How does a small protein grip a site where oily side chains lie among hydroxyl groups and charges? On this HPt domain-containing protein from Arthrobacter, a binder must cover leucine, phenylalanine and methionine on a mostly helical surface while accommodating the serines, aspartates and lysine nearby.

Target sequence: MAALPAAAPLVDPAALQDLGVQLDSPAVAKGFARDYTKMWDQRYRSLASALERGDLAGSMDAVLSLKTSSAMVGGLRLAQLAGELEGALRAGDMDHALSLLHDVAERGDETVDELQFSYVLWES

Starting minibinder, 63 residues: LSAREARIIVDDQREPILRDPSLAEKLLRYIEKQAAGLPPAEREAVIDTAREALEEVLREASQ

A model of the two together, with the target as the first chain:
């Protein structure tokens, strides 16, 4: 992934539109965004718990789930953070991975709020 | 996009696919587009993994 500017956007509205085009269904794209907001708390808790236990394999699964789901719905900042955390895990740097959790939690809560706002705006 | 990530994408959508099996084909198209920039061997591995994972979910949906 190319480096983003220091202040990458939380959610790219064009990404949700592009997802609808890619899936040939705006309704399916909205469903993915809705499901993302419902799953956020569980995804975060799974990642945090695995990191706290030192469970490298579980941490990798959780961070990849976070990364791919965030990218799908246009959560670019969170996808970037997940990629940084993935890199820390591959380097064996658990301290760095743990240091990213606060940012992940804050950006995730903001991403969910933004998706819920955007989702409401696209309903007629 | 790795084969591991492709399986995670499919597994994360297991319940939505069980509710609407037509989503499986759409999700495969999404994964194919995300893999388009990969070297051919890696792209094939990603797509094969996604297809296998989707077949497992669809088999469950037809019980």
């Amino acid at each position: 992934m190319a480096a983003l500017p220091a202040a990458a956007p939380l959610v790219d509205p064009a990404a949700l539109q592009d997802l609808g085009v890619q899936l040939d269904s705006p309704a399916v794209a909205k469903g993915f965004a809705r499901d993302y907001t419902k799953m956020w708390d569980q995804r975060y808790r799974s990642l945090a718990s695995a990191l706290e236990r030192g469970d490298l394999a579980g941490s990798m699964d959780a961070v990849l789930s976070l990364k791919t789901s965030s990218a799908m719905v246009g959560g670019l900042r969170l996808a970037q953070l997940a990629g940084e955390l993935e890199g820390a895990l591959r380097a064996g740097d658990m301290d760095h991975a743990l240091s990213l959790l606060h940012d992940v939690a804050e950006r995730g809560d903001e991403t969910v709020d933004e998706l819920q706002f955007s989702y409401v705006l696209w309903e007629s | 996009l790795s084969a591991r990530e492709a399986r995670i994408i499919v597994d994360d959508q297991r319940e939505p696919i069980l509710r609407d099996p037509s989503l499986a084909e759409k999700l495969l198209r999404y994964i194919e587009k995300q893999a388009a920039g990969l070297p051919p061997a890696e792209r094939e591995a990603v797509i094969d993994t996604a297809r296998e994972a989707l077949e497992e979910v669809l088999r469950e949906a037809s019980q």

All structures and binding outcomes here come from computation, and none has been measured. Each round edits the baseline, the best binder so far. Residues belong to the binder unless identified as the target's.

## Round 1

Q: On the binder's first helix, Arg4 lies against target Met60 and Leu64 and forms a salt bridge with target Asp61, while Gln13 touches target Phe32. Is Arg4→Gln with Gln13→Ile worth pursuing for binding?

A: Yes, it is predicted to bind better and becomes the baseline. The binder shifts, with Gln4 keeping only target Leu64 and both Ile13 and Ile9 meeting target Met72. Covering that methionine may help, though neither edit can be credited alone.

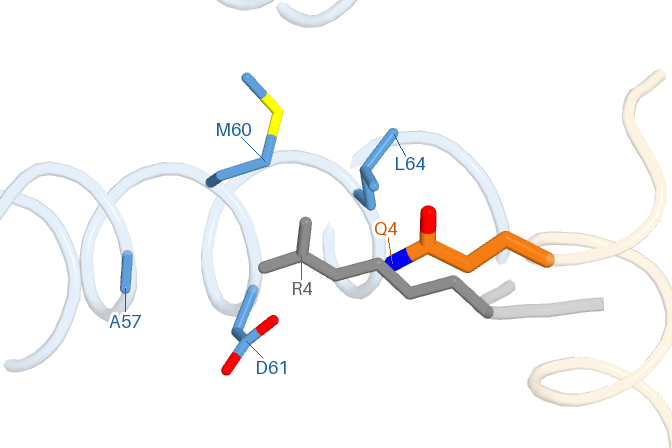
Arg4→Gln, with the old side chain gray, the new one orange, and target Ala57, Met60, Asp61 and Leu64 blue. The close-ups each come from a single predicted structure, whose polar contacts are dashed; the description keeps to bonds found in a majority of the models.

## Round 2

Q: Ile8 touches target Leu64, Ser65 and Thr68, and Lys33, on the second helix, now pairs with target Asp18. Might Ile8→Met with Lys33→Ile make a weaker binder?

A: Not weaker, just about equivalent in the prediction, so the baseline stays. Met8 trades target Thr68 for Asp61, and Ile33 rests on target Gln22. New packing may offset the lost salt bridge.

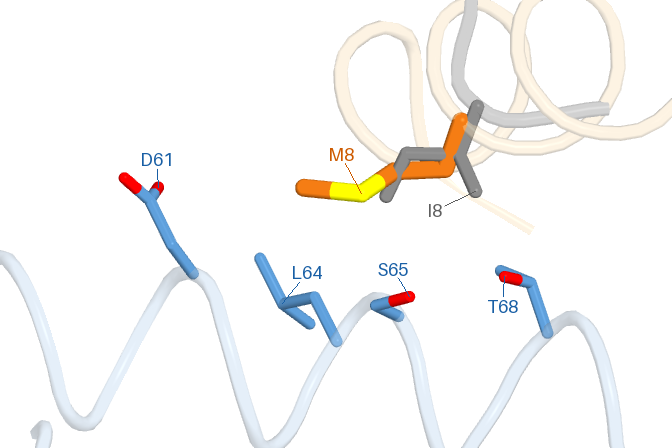
Ile8→Met beside target Asp61, Leu64, Ser65 and Thr68.

## Round 3

Q: Pro16, on the first helix, touches target Val28, and Tyr30, on the second, covers target Leu19 and Gln22. Do Pro16→Ala and Tyr30→Trp leave binding intact?

A: No, they impair predicted binding and are dropped. Both positions keep their partners, and Trp30 adds target Met72 and a hydrogen bond to target Asp18. Asp12 loses its hydrogen bond to target Ser69, but that also happens in round 2, so the contacts do not explain the decline.

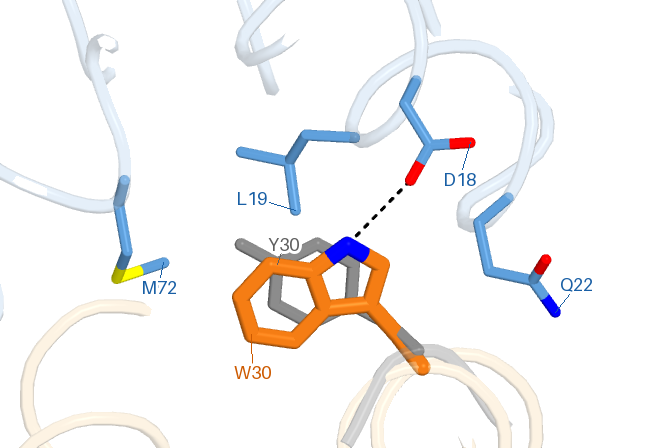
Tyr30→Trp among target Asp18, Leu19, Gln22 and Met72.

## Round 4

Q: Ile9 sits against target Thr68 and Met72. Lys26, on the second helix, lies along target Leu23 and pairs with Asp24 in a target loop. Is Ile9→Trp with Lys26→Met worth pursuing?

A: No, it is predicted to bind far worse. The variant cannot be placed reliably on the target, so its contacts are unknown. Tryptophan's bulk is a plausible cause, though the lost charge could contribute.

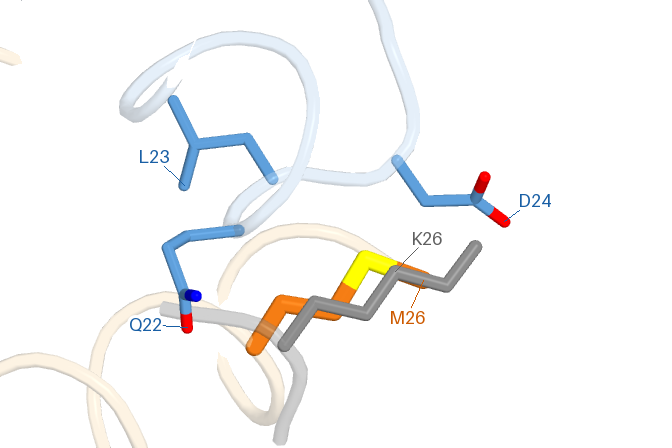
Lys26→Met with target Gln22, Leu23 and Asp24.

## Round 5

Q: Ile8 meets target Leu64, Ser65 and Thr68, whereas Arg29, on the second helix, has no steady partner. Would Ile8→Phe with Arg29→His weaken the binder?

A: No, modelled binding is about the same, and the baseline stands. Phe8 touches target Asp61, Leu64 and Ser65, as methionine does, and His29 grazes target Gln22. Position 8 seems to accept varied hydrophobic shapes.

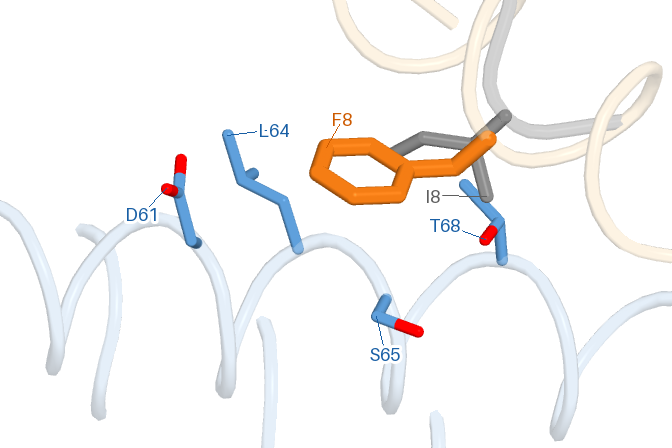
Ile8→Phe beside target Asp61, Leu64, Ser65 and Thr68.

## Round 6

Q: Ile13 rests on target Met72, and Lys26 on target Leu23 and Asp24. Does binding stay intact with Ile13→Ala and Lys26→Met?

A: No, predicted binding is greatly impaired. Ala13 only brushes target Phe32, Met26 keeps target Leu23 without the salt bridge, and Asp12 loses target Phe32 and Ser69. Alanine probably leaves the middle of the interface underfilled, although the edits are not separated.

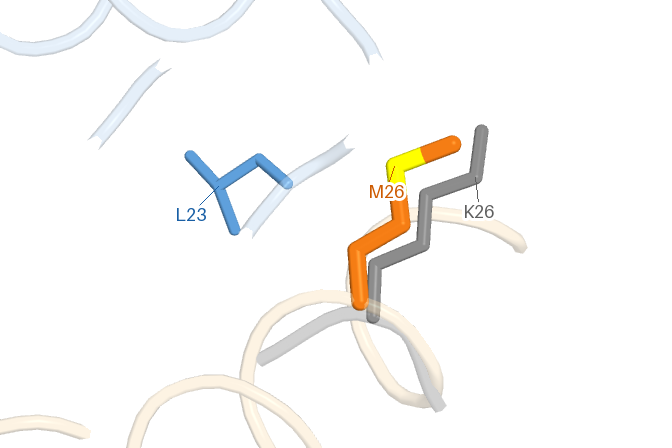
Lys26→Met near target Leu23, with the old binder laid onto the new pose.

## Round 7

Q: On the second helix, Leu27 touches target Leu23, and Gln34 just reaches target Asp18. Is Leu27→Phe with Gln34→Tyr worth taking further?

A: No, computed binding is far worse. Phe27 keeps target Leu23 and Tyr34 hydrogen-bonds to target Asp18, but Ile13 loses target Met72 and Pro16 loses target Val28. The larger rings may unseat part of the first helix.

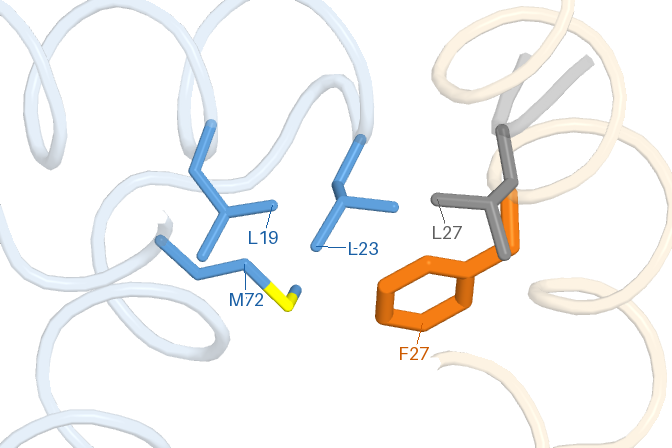
Leu27→Phe among target Leu19, Leu23 and Met72.

## Round 8

Q: Pro16 contacts target Val28, and Lys26 contacts target Leu23 and Asp24. Could Pro16→Arg with Lys26→Leu make this a weaker binder?

A: Yes, a weaker one by prediction. Arg16 keeps target Val28, hydrogen-bonds to the backbone of target Gly31 and pairs with target Asp35. However, Leu26 loses target Asp24 and Ile9 loses target Thr68. The new polar links may be too exposed to water to repay the losses.

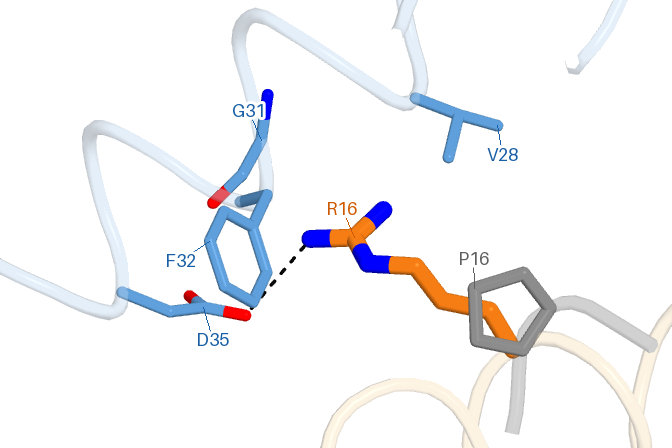
Pro16→Arg with target Val28, Gly31, Phe32 and Asp35.

## Round 9

Q: Glu5, on the first helix, pairs with target Lys67 near the like-charged target Glu86, and Lys33 pairs with target Asp18. Do Glu5→Phe and Lys33→Arg preserve binding?

A: No, they are predicted to impair it severely. Phe5 lies on target Thr68, Arg33 hydrogen-bonds to target Gln22, and Ile13 moves from target Met72 to Phe32. Both salt bridges vanish. Since round 2 tolerates losing Lys33, the Glu5 edit is the likelier cause.

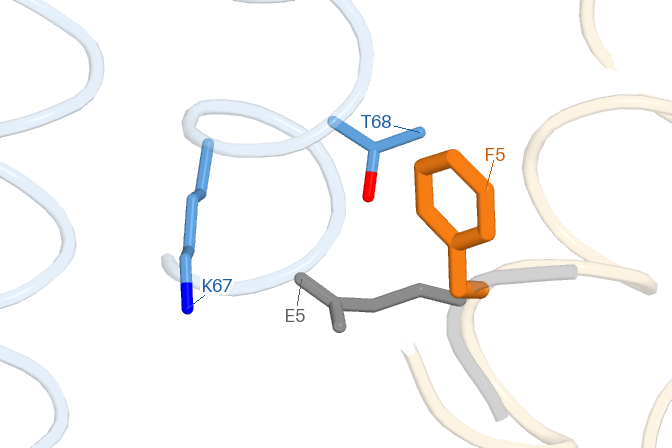
Glu5→Phe beside target Lys67 and Thr68.

## Round 10

Q: Gln4 touches target Leu64, and Ile9 touches target Thr68 and Met72. Is Gln4→Ile with Ile9→Trp worth pursuing?

A: No, it is expected to bind far worse. Ile4 scarcely reaches target Leu64, while Trp9 keeps both partners and hydrogen-bonds to the backbone of target Thr68. Those contacts hardly explain so large a drop, but round 4 shares the tryptophan, suggesting a poor fit.

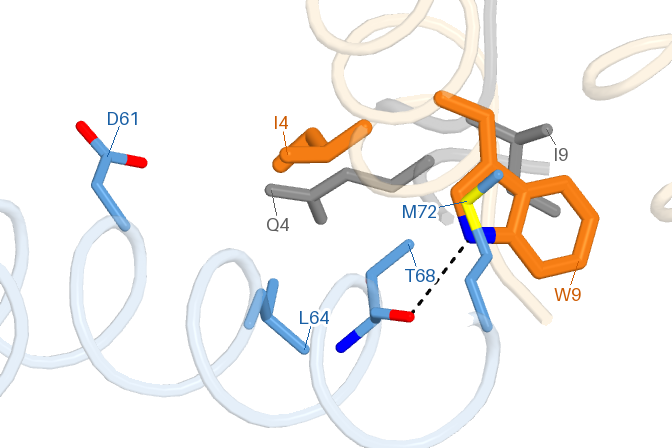
Ile9→Trp and Gln4→Ile with target Asp61, Leu64, Thr68 and Met72.

## Round 11

Q: Asp12, on the first helix, lies against target Phe32 and Met72 and hydrogen-bonds to target Ser69. Gln34 grazes target Asp18. Might Asp12→Asn with Gln34→His make the binder weaker?

A: Not weaker; predicted to be stronger, in fact, and both edits join the baseline. Asn12 keeps the same contacts, and His34 hydrogen-bonds to target Asp18. A neutral amide is probably easier than a charge to bury beside oily groups, but either edit could supply the gain.

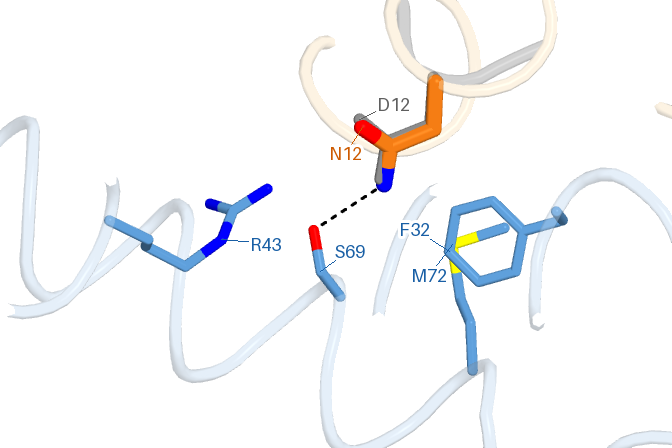
Asp12→Asn among target Phe32, Arg43, Ser69 and Met72.

## Round 12

Q: Ile9 still meets target Thr68 and Met72, and Lys26 meets target Leu23 and Asp24. Do Ile9→Val and Lys26→Leu leave binding intact?

A: Yes, predicted binding is essentially untouched, and the baseline is retained. Val9 keeps only target Met72, and Leu26 only target Leu23. The salt bridge to target Asp24 thus looks dispensable here, which casts suspicion on the accompanying edits in rounds 4, 6 and 8.

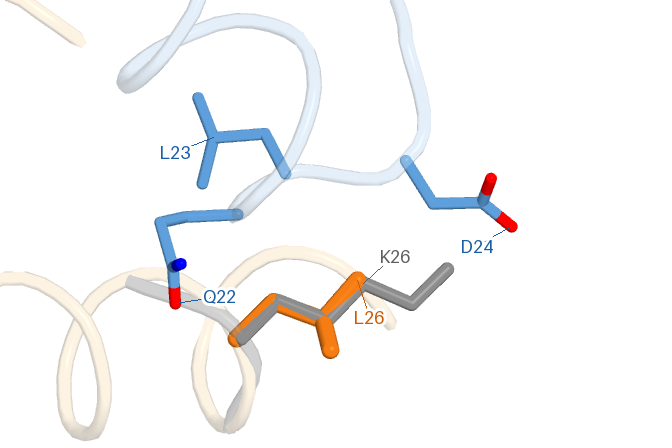
Lys26→Leu beside target Gln22, Leu23 and Asp24.

## Round 13

Q: Gln4 rests on target Leu64, and the binder's Leu23, on the second helix, meets the target's own Leu23. Is Gln4→Asn with Leu23→Arg worth following up?

A: No, it binds worse in the model. The shorter Asn4 only skims target Leu64, and Arg23 lies against target Val28 instead. Thinner cover over the target's leucines may be the cost.

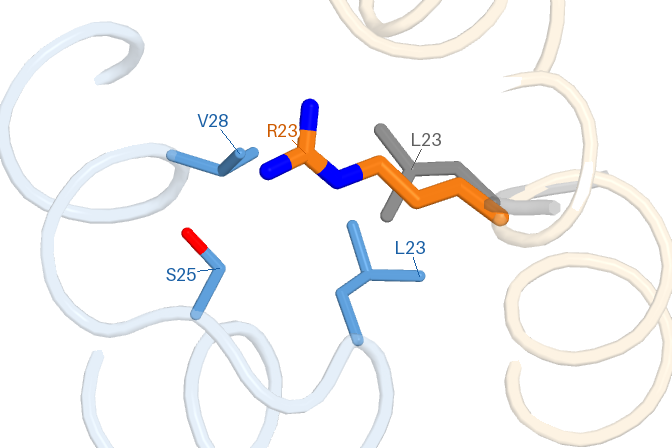
Binder Leu23→Arg with target Leu23, Ser25 and Val28.

## Round 14

Q: Lys26 touches target Leu23 and Asp24, and Tyr30 covers target Leu19 and Gln22. Would Lys26→Ile with Tyr30→Leu give a weaker binder?

A: Yes, a far weaker one by prediction, with no dependable bound arrangement to inspect. Because round 12 tolerates leucine at position 26, losing the tyrosine ring is the stronger suspect, though isoleucine need not behave like leucine.

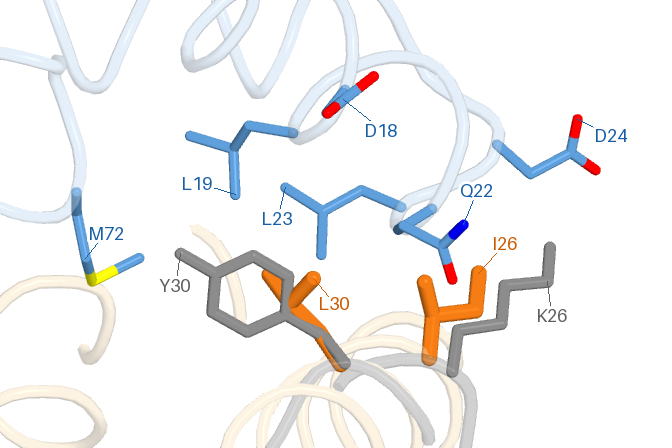
Lys26→Ile and Tyr30→Leu with target Asp18, Leu19, Gln22, Leu23, Asp24 and Met72.

## Round 15

Q: Ile9 contacts target Thr68 and Met72, while Asn12 contacts target Phe32, Ser69 and Met72. Does binding hold up under Ile9→Trp and Asn12→Leu?

A: No, computed binding falls sharply. Trp9 keeps the same partners, while Leu12 touches target Phe32 and Ser69 but loses the hydrogen bond and target Met72. An unsatisfied serine hydroxyl may compound the trouble with tryptophan.

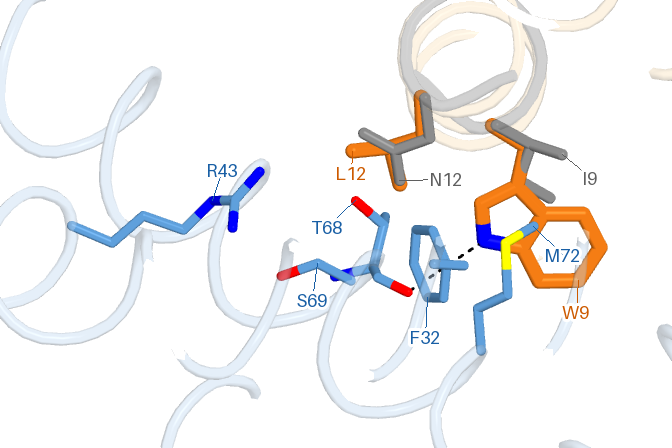
Asn12→Leu and Ile9→Trp with target Phe32, Arg43, Thr68, Ser69 and Met72.

## Round 16

Q: Ile13 lies on target Met72, and Tyr30 on target Leu19 and Gln22. Is Ile13→Ala with Tyr30→Ser worth pursuing?

A: No, it is predicted to bind far worse, and its position on the target is uncertain. Shrinking a side chain on each helix probably removes too much hydrophobic surface.

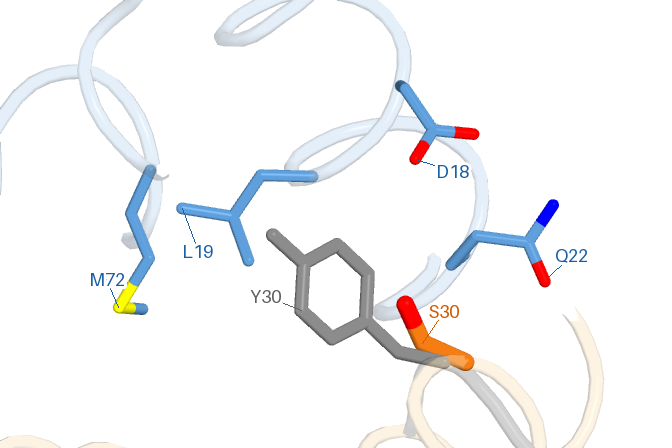
Tyr30→Ser with target Asp18, Leu19, Gln22 and Met72, the variant laid onto the baseline's pose.

## Round 17

Q: Asn12 hydrogen-bonds to target Ser69 beside target Phe32 and Met72, and Ile13 touches that same methionine. Might Asn12→Asp with Ile13→Phe weaken the binder?

A: Yes, it is predicted to be weaker. Asp12 pairs with target Arg43 but loses target Ser69 and Met72. Phe13 reaches target Leu19, Leu23, Val28, Phe32 and Met72, yet Ile8 and Ile9 lose target Thr68, and Pro16 loses target Val28. The ring may displace its neighbours, or the restored charge may be costly.

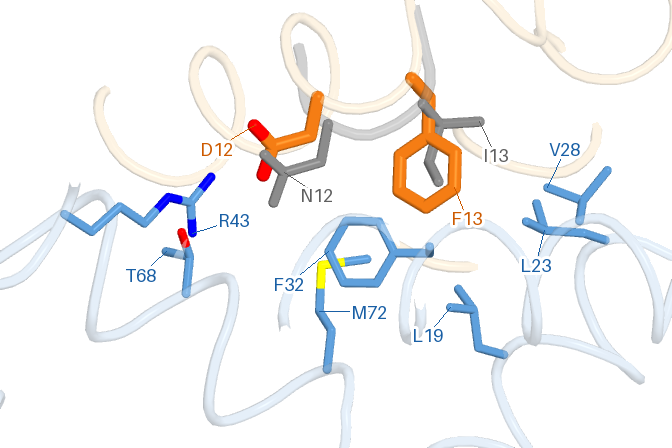
Ile13→Phe and Asn12→Asp with target Leu19, Leu23, Val28, Phe32, Arg43, Thr68 and Met72.

## What the predictions favor

The best design comes from round 11 and carries Arg4→Gln, Asp12→Asn, Gln13→Ile and Gln34→His. It is predicted to bind far better than the start, with a confidently modelled interface.

Final sequence: LSAQEARIIVDNIREPILRDPSLAEKLLRYIEKHAAGLPPAEREAVIDTAREALEEVLREASQ

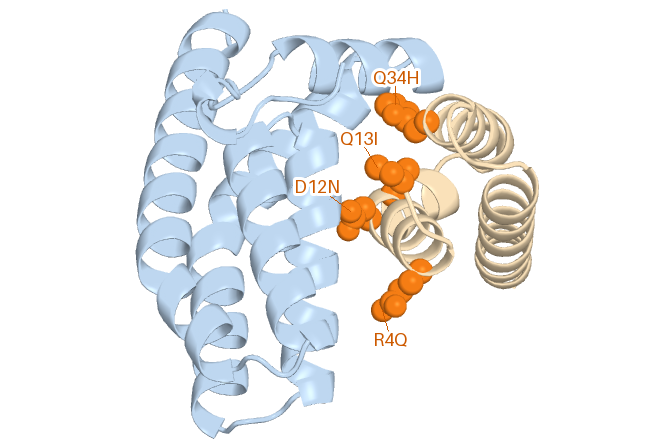
The final complex, with the target pale blue, the binder pale orange and the side chains that differ from the start as orange spheres.

Because the edits come in pairs, preferences at single positions are inferences. On the first helix, the predictions favor medium-sized branched hydrophobic residues at positions 9 and 13 against target Met72, and a neutral hydrogen-bonding residue at 12 for target Ser69. They also favor keeping Glu5 opposite target Lys67, Gln4 on target Leu64 and Pro16 on target Val28. Position 8 accepts isoleucine, methionine or phenylalanine.

On the second helix, they favor leucines at 23 and 27 around target Leu23, tyrosine at 30 over target Leu19 and Gln22, and histidine at 34 for target Asp18. Lys26 and Lys33 appear more replaceable.

The predictions argue against tryptophan at 9, alanine at 13, replacing Tyr30, and adding large rings at 27 and 34 together. Extra contacts alone are a poor guide on this target, where larger side chains often gain partners while predicted binding falls.